The target is a tetratricopeptide repeat protein from Actinomycetes.

Target sequence: MVGLGLLLDEKDLPEEAKHWIRKAAKKSDSEAMLILAILLRNTGHLEEAEHWLRKAVEQGNTNASVALGLLLQDTERTEEAEHWLRKAADAGNTIAMNNLGALLRETGRAEEAGHWFRLALKAQDSD

Starting minibinder: SEEEEDEELAKKMLKELRPLVLRFLAPGSGQDTKELNEIAEKFEKLLEKYAEKRRRRREERRRQ

Computed backbone of the complex, before any changes:
Amino acid sequence: MVGLGLLLDEKDLPEEAKHWIRKAAKKSDSEAMLILAILLRNTGHLEEAEHWLRKAVEQGNTNASVALGLLLQDTERTEEAEHWLRKAADAGNTIAMNNLGALLRETGRAEEAGHWFRLALKAQDSD
Amino acid sequence: SEEEEDEELAKKMLKELRPLVLRFLAPGSGQDTKELNEIAEKFEKLLEKYAEKRRRRREERRRQ
């Protein structure tokens, strides 16, 4: 018996899911591009994941900017990561503000990090 | 049309995946193995659910 976790490592299941999401991404659905990139990252296809994230960012998807920043952070491209997190945070993305704050704190810029954490709290309090 | 039905299913799947995407993007989630495993499991279940729905719709259309 093959469990669902083992099937995630098999090409058949990930490829079928990637196919459906990839079709939507090719039709310029930026949420599909973001989701496809997460799947690709989880299966180790980092260059293709970055490609799709950059396309989603071009369409104004600020959650894709967050995902791109996190990918760059994990691959030790920290200055590039800050750039994309800041761009999304400047656009009002609350998740980006919190991720940017965490990055700035980890790199020794605690006062600037606090600024972004406070902005994120204000954004969460507004309806 | 079959393309319109596939597109509708894909949109529904993407909507259900969105909360999991947001959890994945949250600060600190990359260091929470339990959270990442839960997200991955729910991703799996949603992908399988919609693959089954699509297969069922294609079979029904083929029989008509």
């Amino acid at each position: 018996m093959v469990g669902l976790g083992l099937l995630l490592d098999e090409k058949d299941l990930p490829e079928e899911a990637k196919h459906w999401i990839r079709k939507a991404a090719k039709k310029s659905d930026s949420e599909a591009m973001l989701i496809l990139a997460i799947l690709l990252r989880n299966t180790g296809h980092l260059e293709e994941a970055e490609h799709w994230l950059r396309k989603a960012v071009e369409q104004g998807n600020t959650n894709a900017s967050v995902a791109l920043g996190l990918l760059l952070q994990d691959t030790e491209r920290t200055e590039e990561a800050e750039h994309w997190l800041r761009k999304a945070a400047d656009a009002g993305n609350t998740i980006a503000m919190n991720n940017l704050g965490a990055l700035l704190r980890e790199t020794g810029r605690a006062e600037e990090a606090g600024h972004w954490f406070r902005l994120a709290l204000k954004a969460q309090d507004s309806d | 049309s079959e393309e319109e039905e596939d597109e509708e299913l894909a949109k529904k799947m993407l909507k259900e995946l969105r909360p999991l995407v947001l959890r994945f993007l949250a600060p600190g989630s990359g260091q929470d193995t339990k959270e990442l495993n839960e997200i991955a499991e729910k991703f799996e279940k949603l992908l399988e659910k919609y693959a089954e729905k699509r297969r069922r719709r294609r079979e029904e259309r083929r029989r008509q």

Every structure and every effect on binding described here was predicted by computation rather than measured.

## Round 1: Leu14 and Val21

Together, L14F and V21E were predicted to diminish binding. In the binder's first helix, Phe14 kept the leucine's contacts with target Ala32 and Ile35 and also reached Ile21 and Ala24. Binder Val21 had rested against target Leu34, Ile35 and Ile38, whereas glutamate lost Ile35 and brought its negative charge near target Glu31. That repulsion in nonpolar surroundings was a plausible cause, although neither edit was tested alone.

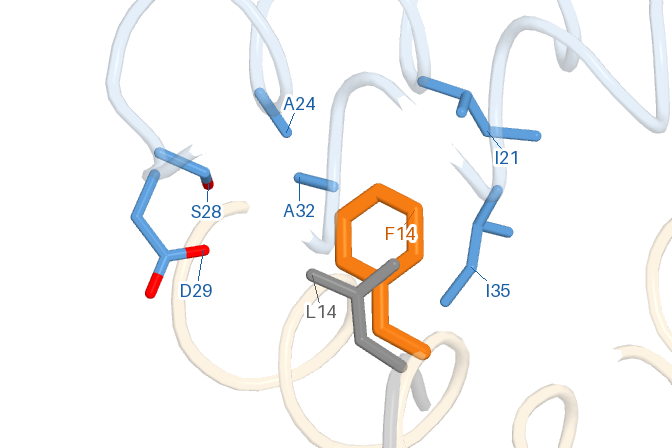
L14F beside target Ile21, Ala24, Ala32 and Ile35, with the old side chain gray, the new one orange and target residues blue. Throughout, dashed lines are the polar contacts of just the one model drawn; the text follows the consensus of the predictions, so the two can differ.

## Round 2: Glu3, Phe24 and Glu48

With E3L, F24E and E48D, predicted binding was greatly reduced. In the template, binder Glu3 formed a salt bridge with target Lys27, binder Phe24 lay against target Ile38, and binder Glu48 had no lasting contact. The variant could not be placed reliably on the target. Trading an aromatic ring for a charge beside an isoleucine may have mattered most.

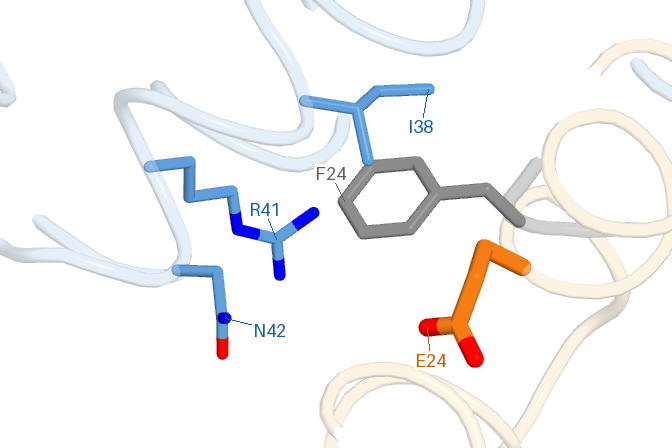
F24E shown with target Ile38, Arg41 and Asn42.

## Round 3: Glu7, Pro27 and Ala40

E7W, P27S and A40L left predicted binding essentially unchanged and were not kept. Binder Trp7 replaced a salt bridge to target Lys27 with packing against Lys23, Ala24, Lys27 and Asp29. In the binder's loop, Ser27 gave up the proline's contacts with target Asn98 and Asn99, while Leu40, in the second helix, only grazed the target. The binder also shifted, and gains may have offset losses.

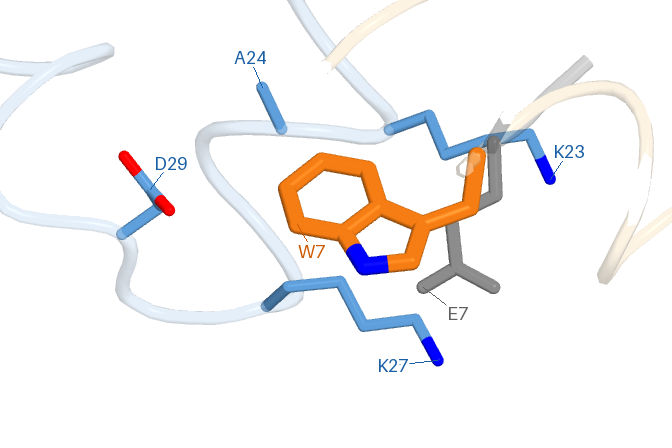
E7W among target Lys23, Ala24, Lys27 and Asp29.

## Round 4: Phe43, Leu47 and Ala51

The second-helix edits F43H, L47N and A51L were expected neither to help nor to hurt, so the template stood. Binder Phe43 had touched target Ile35 and Leu39. In a shifted arrangement, histidine hydrogen-bonded to the backbone of target Ala17 and packed against Ala17, Lys18, Ile21 and Leu39, perhaps making up for the lost phenyl ring. Binder Asn47 still met target Ala17, and binder Leu51 merely brushed target Trp20.

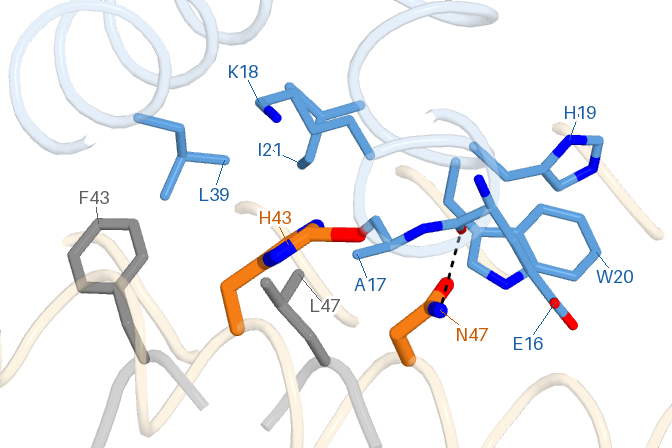
F43H and L47N with target Ala17, Lys18, Ile21 and Leu39.

## Round 5: Glu7 and Leu25

E7I with L25Q was predicted to diminish binding sharply. Binder Leu25 had nestled against target Asn63, Val66 and Ala67, with a backbone hydrogen bond to Asn99. No dependable bound arrangement emerged for the variant. A polar amide probably suited that patch poorly, but the isoleucine at binder position 7 also removed the charge that had paired with target Lys27.

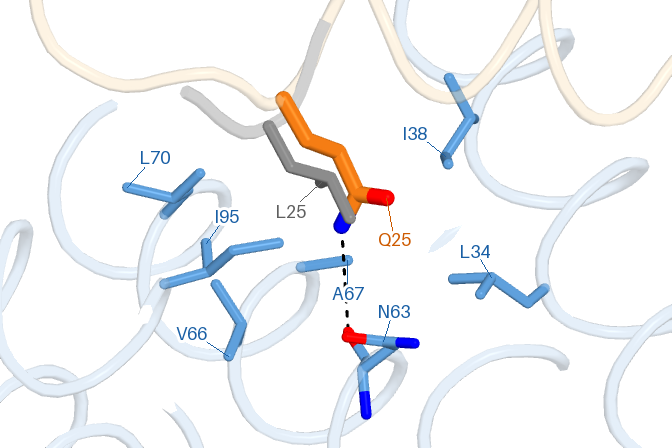
L25Q near target Asn63, Val66, Ala67 and Leu70.

## Round 6: Leu25 and Arg54

Predicted binding fell steeply with L25E and R54I. The edits replaced the binder leucine beside target Val66 and Ala67 and the binder arginine lying against target Trp20, and the variant's placement was too uncertain to assign contacts. Both polar replacements of Leu25 thus accompanied large losses, which suggested a need for a hydrophobic side chain, though each came with another edit.

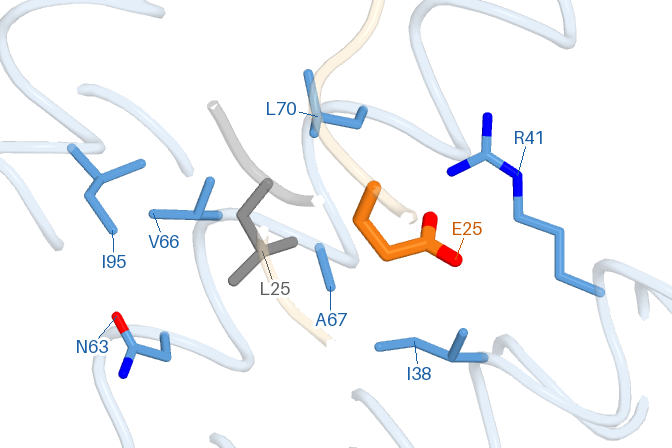
L25E, with the variant laid onto the template's pose, near target Asn63, Val66, Ala67 and Leu70.

## Round 7: Phe43

On its own, F43K was expected to hurt binding. The lysine abandoned the phenylalanine's contacts with target Ile35 and Leu39, instead packing against target Leu7, hydrogen-bonding to its backbone and pairing with target Asp12. The binder moved, and its Val21 and Phe24 both lost target Ile38. The new polar interactions apparently did not repay the lost hydrophobic packing.

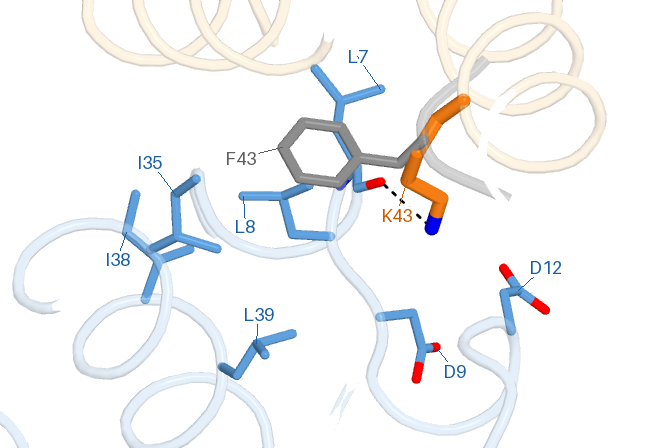
F43K with target Leu7, Asp12, Ile35 and Leu39.

## Round 8: Leu17 and Ala26

Combining L17R and A26E reduced predicted binding severely. Binder Leu17 had leaned on target Ile35, while Ala26 in the binder's loop only skimmed target Ile95 and Asn99. The modelled complex was too uncertain to show new contacts. Arginine seemed the likelier cause, since burying a charge against isoleucine is costly, but the two effects were not separated.

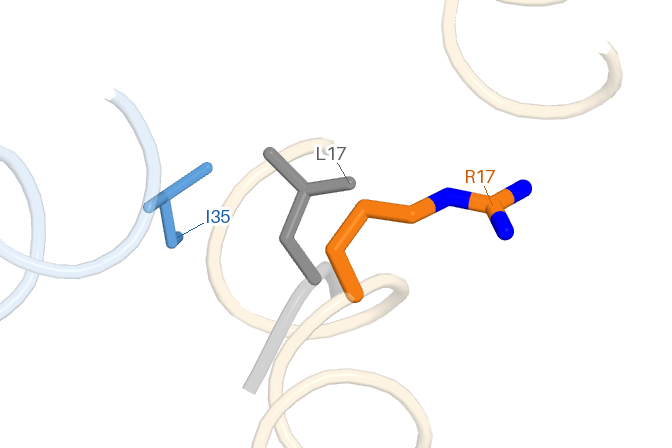
L17R next to target Ile35.

## Round 9: Ala26

A26N made no appreciable difference to predicted binding and was set aside. Like the alanine, the binder's asparagine had only glancing contact with target Ile95, which may explain the tolerance. Elsewhere, binder Ala40, Glu44 and Tyr50 picked up target Leu8, Leu13 and Trp20, respectively, without evident benefit.

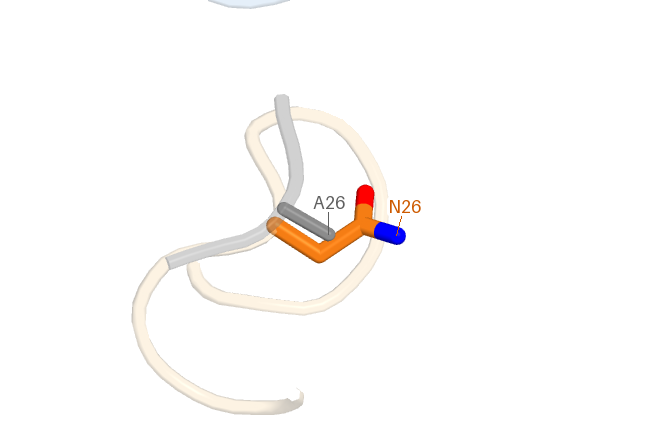
A26N, with no target residue close enough to be drawn.

## Round 10: Glu3, Leu14 and Leu17

E3Q, L14A and L17F were together predicted to diminish binding, leaving the starting design as the template. Binder Gln3 could not keep the salt bridge to target Lys27, and binder Ala14 scarcely reached target Ala32 and Ile35, where leucine had packed. Binder Phe17 retained contact with target Ile35. Reduced packing, the missing charge pair or the bulkier ring could each have contributed.

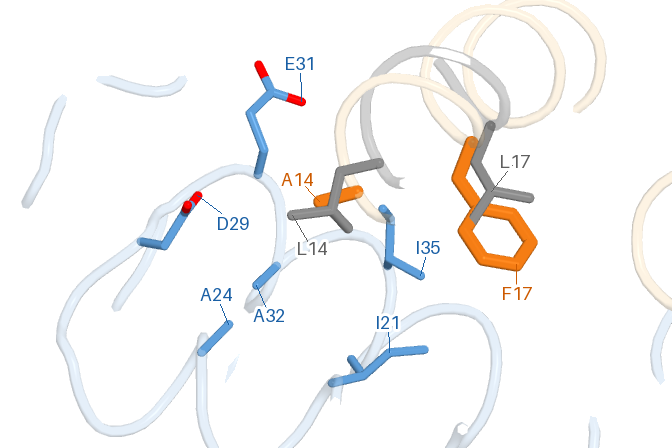
L14A and L17F with target Glu31, Ala32 and Ile35.

## Round 11: Ala10, Ala51 and Glu52

A10L, A51V and E52R were together predicted to boost binding, and this variant became the template. Binder Ala10 had made no consistent contact, but leucine reached target Ala24. Neither Val51 nor Arg52 of the binder engaged the target steadily at this stage. The binder shifted, bringing its Asp6 to target Trp20 and its Leu36 to target Asn42, while its Val21 lost target Ile35. Added hydrophobic packing at position 10 was a reasonable explanation, though the credit belonged to the three edits jointly.

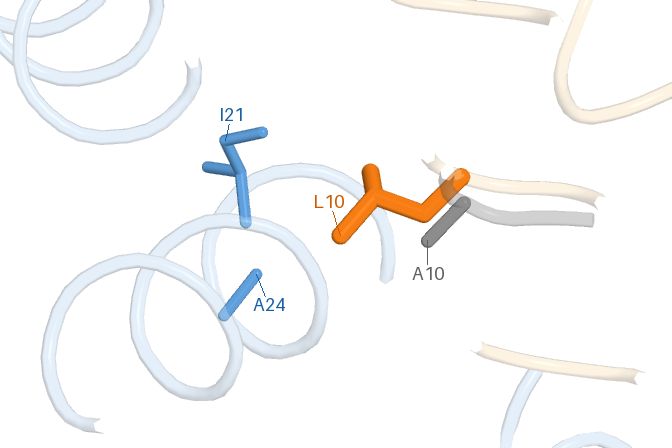
A10L beside target Ile21 and Ala24.

## Round 12: Ala40

With A40R alone, predicted binding was greatly improved, and the edit was carried forward. Local contacts did not explain the size of the gain: alanine had grazed target Leu39 and Asn42, and arginine only brushed Asn42. Farther away, binder Leu10 gained target Trp20 and Ile21, and binder Met13 gained Ile21, while some other contacts lapsed. The effect may have been indirect, through better seating of the first helix.

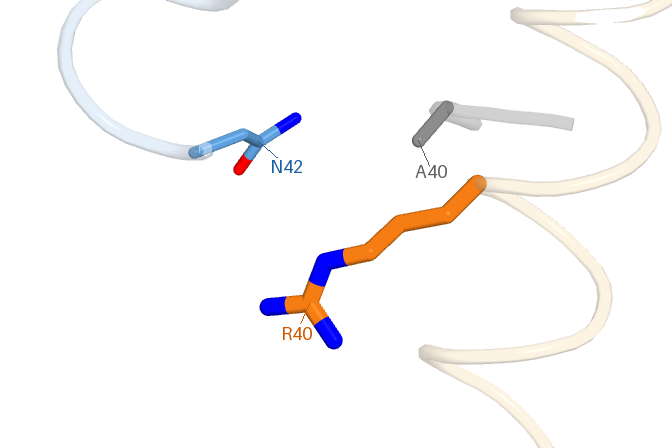
A40R near target Asn42, with the old binder laid onto the new pose.

## Round 13: Arg18

R18L was expected to hurt binding badly and was discarded. Binder Arg18 had formed a salt bridge with target Glu31, whereas leucine found no stable partner. The binder shifted, its Leu14 losing target Ala32 and its Leu47 losing target Ala17. The charge pair probably helped hold the neighbouring hydrophobic contacts in register.

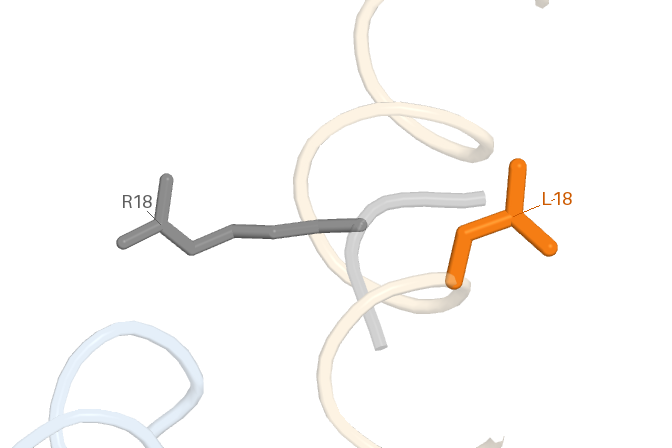
R18L, with the old binder laid onto the new pose and no target residue near enough to be drawn.

## Round 14: Arg40

Predicted binding was much reduced by R40M, so arginine stayed. Methionine packed against target Leu39, a closer contact than the arginine's light touch on target Asn42. However, binder Leu10 and Met13 both lost target Ile21, and binder Leu47 lost target Leu39. The Ile21 contacts had arrived with Arg40 and left with it, supporting the idea that this position influenced how the whole binder sat.

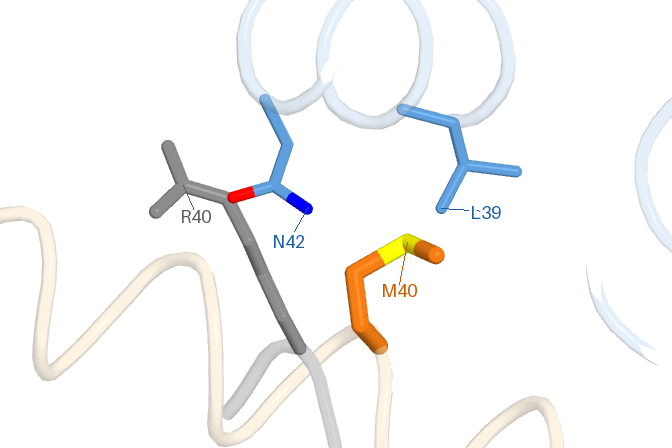
R40M with target Leu39 and Asn42, the old binder laid onto the new pose.

## Round 15: Leu9 and Met13

The pair L9E and M13Y was predicted to diminish binding and was not adopted. In the template, binder Leu9 and Met13 both lay against target Trp20, with Met13 also touching target Ile21. Neither replacement held a contact, and binder Leu10 lost Trp20 as well. The salt bridge from binder Arg54 to target Glu16 also disappeared. Uncovering the tryptophan was a likely cause, with each edit's share unknown.

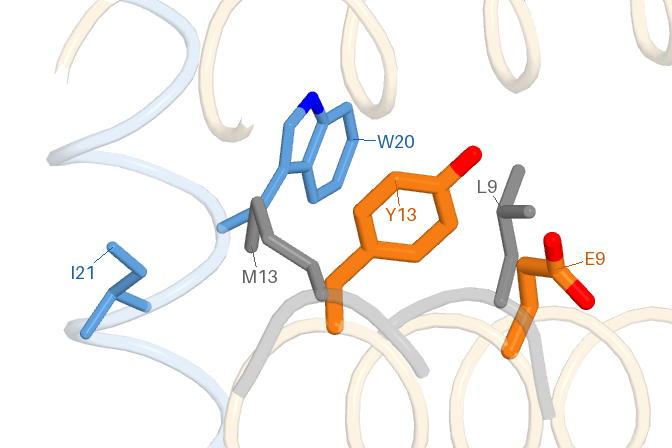
M13Y and L9E near target Trp20 and Ile21.

## Round 16: Gly30 and Phe43

G30Q with F43M was expected to help, and both edits were kept. In the binder's loop, where glycine had lacked a regular partner, Gln30 hydrogen-bonded to target Arg41 and packed against target Leu70. Binder Met43 kept target Leu39 and exchanged Ile35 for Ile38. Binder Phe24 gained target Arg41, while binder Leu22 and Tyr50 lost target Ile95 and Trp20, respectively. The gain could have come from the new loop contacts, the flexible methionine or both.

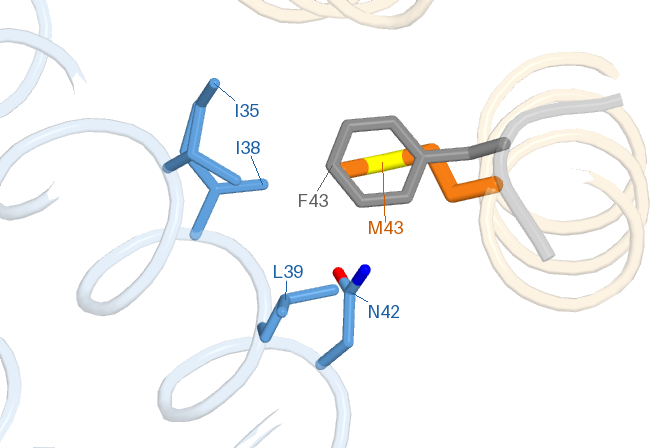
F43M among target Ile35, Ile38, Leu39 and Asn42.

## What the predictions favor

The best design overall came from round 16 and carried A10L, G30Q, A40R, F43M, A51V and E52R. Its predicted binding was greatly improved over the start, and its interface was modelled with confidence.

Final sequence: SEEEEDEELLKKMLKELRPLVLRFLAPGSQQDTKELNEIREKMEKLLEKYVRKRRRRREERRRQ

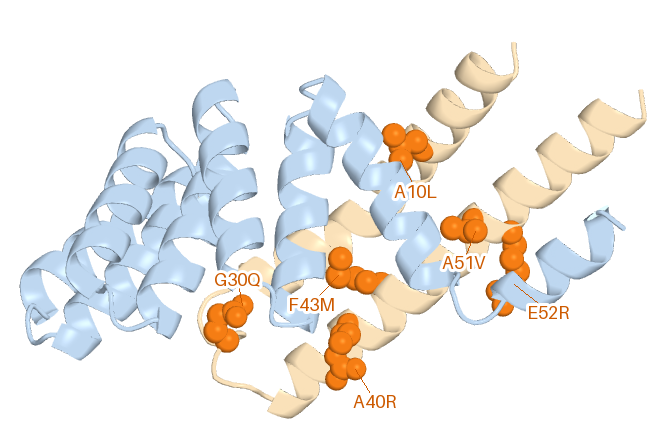
The whole final complex, with the target pale blue, the binder pale orange and side chains that differ from the start as orange spheres.

The predictions favored a long hydrophobic face on the binder's first helix. Its Leu9, Leu10 and Met13 covered the target's Trp20 and Ile21 patch, its Leu14, Leu17, Val21 and Phe24 followed the target helix bearing Ile35 and Ile38, and its Leu25 met target Val66 and Ala67. On the binder's second helix, position 43 seemed to prefer an uncharged side chain touching target Leu39, as phenylalanine, histidine and methionine all did.

Around that face, single edits most clearly supported two binder arginines: Arg18, paired with target Glu31, and Arg40, beside target Asn42. The binder's loop added Pro27 against target Asn98 and Asn99, and Gln30 bonded to target Arg41. The final model also paired binder Lys11 with target Asp29, binder Arg52 with target Glu10, and binder Arg54 and Arg55 with target Glu16, although none of these was tested alone.

The predictions argued against lysine at binder position 43, leucine at 18 and methionine in place of Arg40. Less directly, because edits came in groups, they disfavored charges at 9, 17, 21 and 24, polar residues at 25, alanine at 14 and tyrosine at 13. Overall, they favored an unbroken nonpolar face, with positive side chains at its edges to meet the target's acidic residues.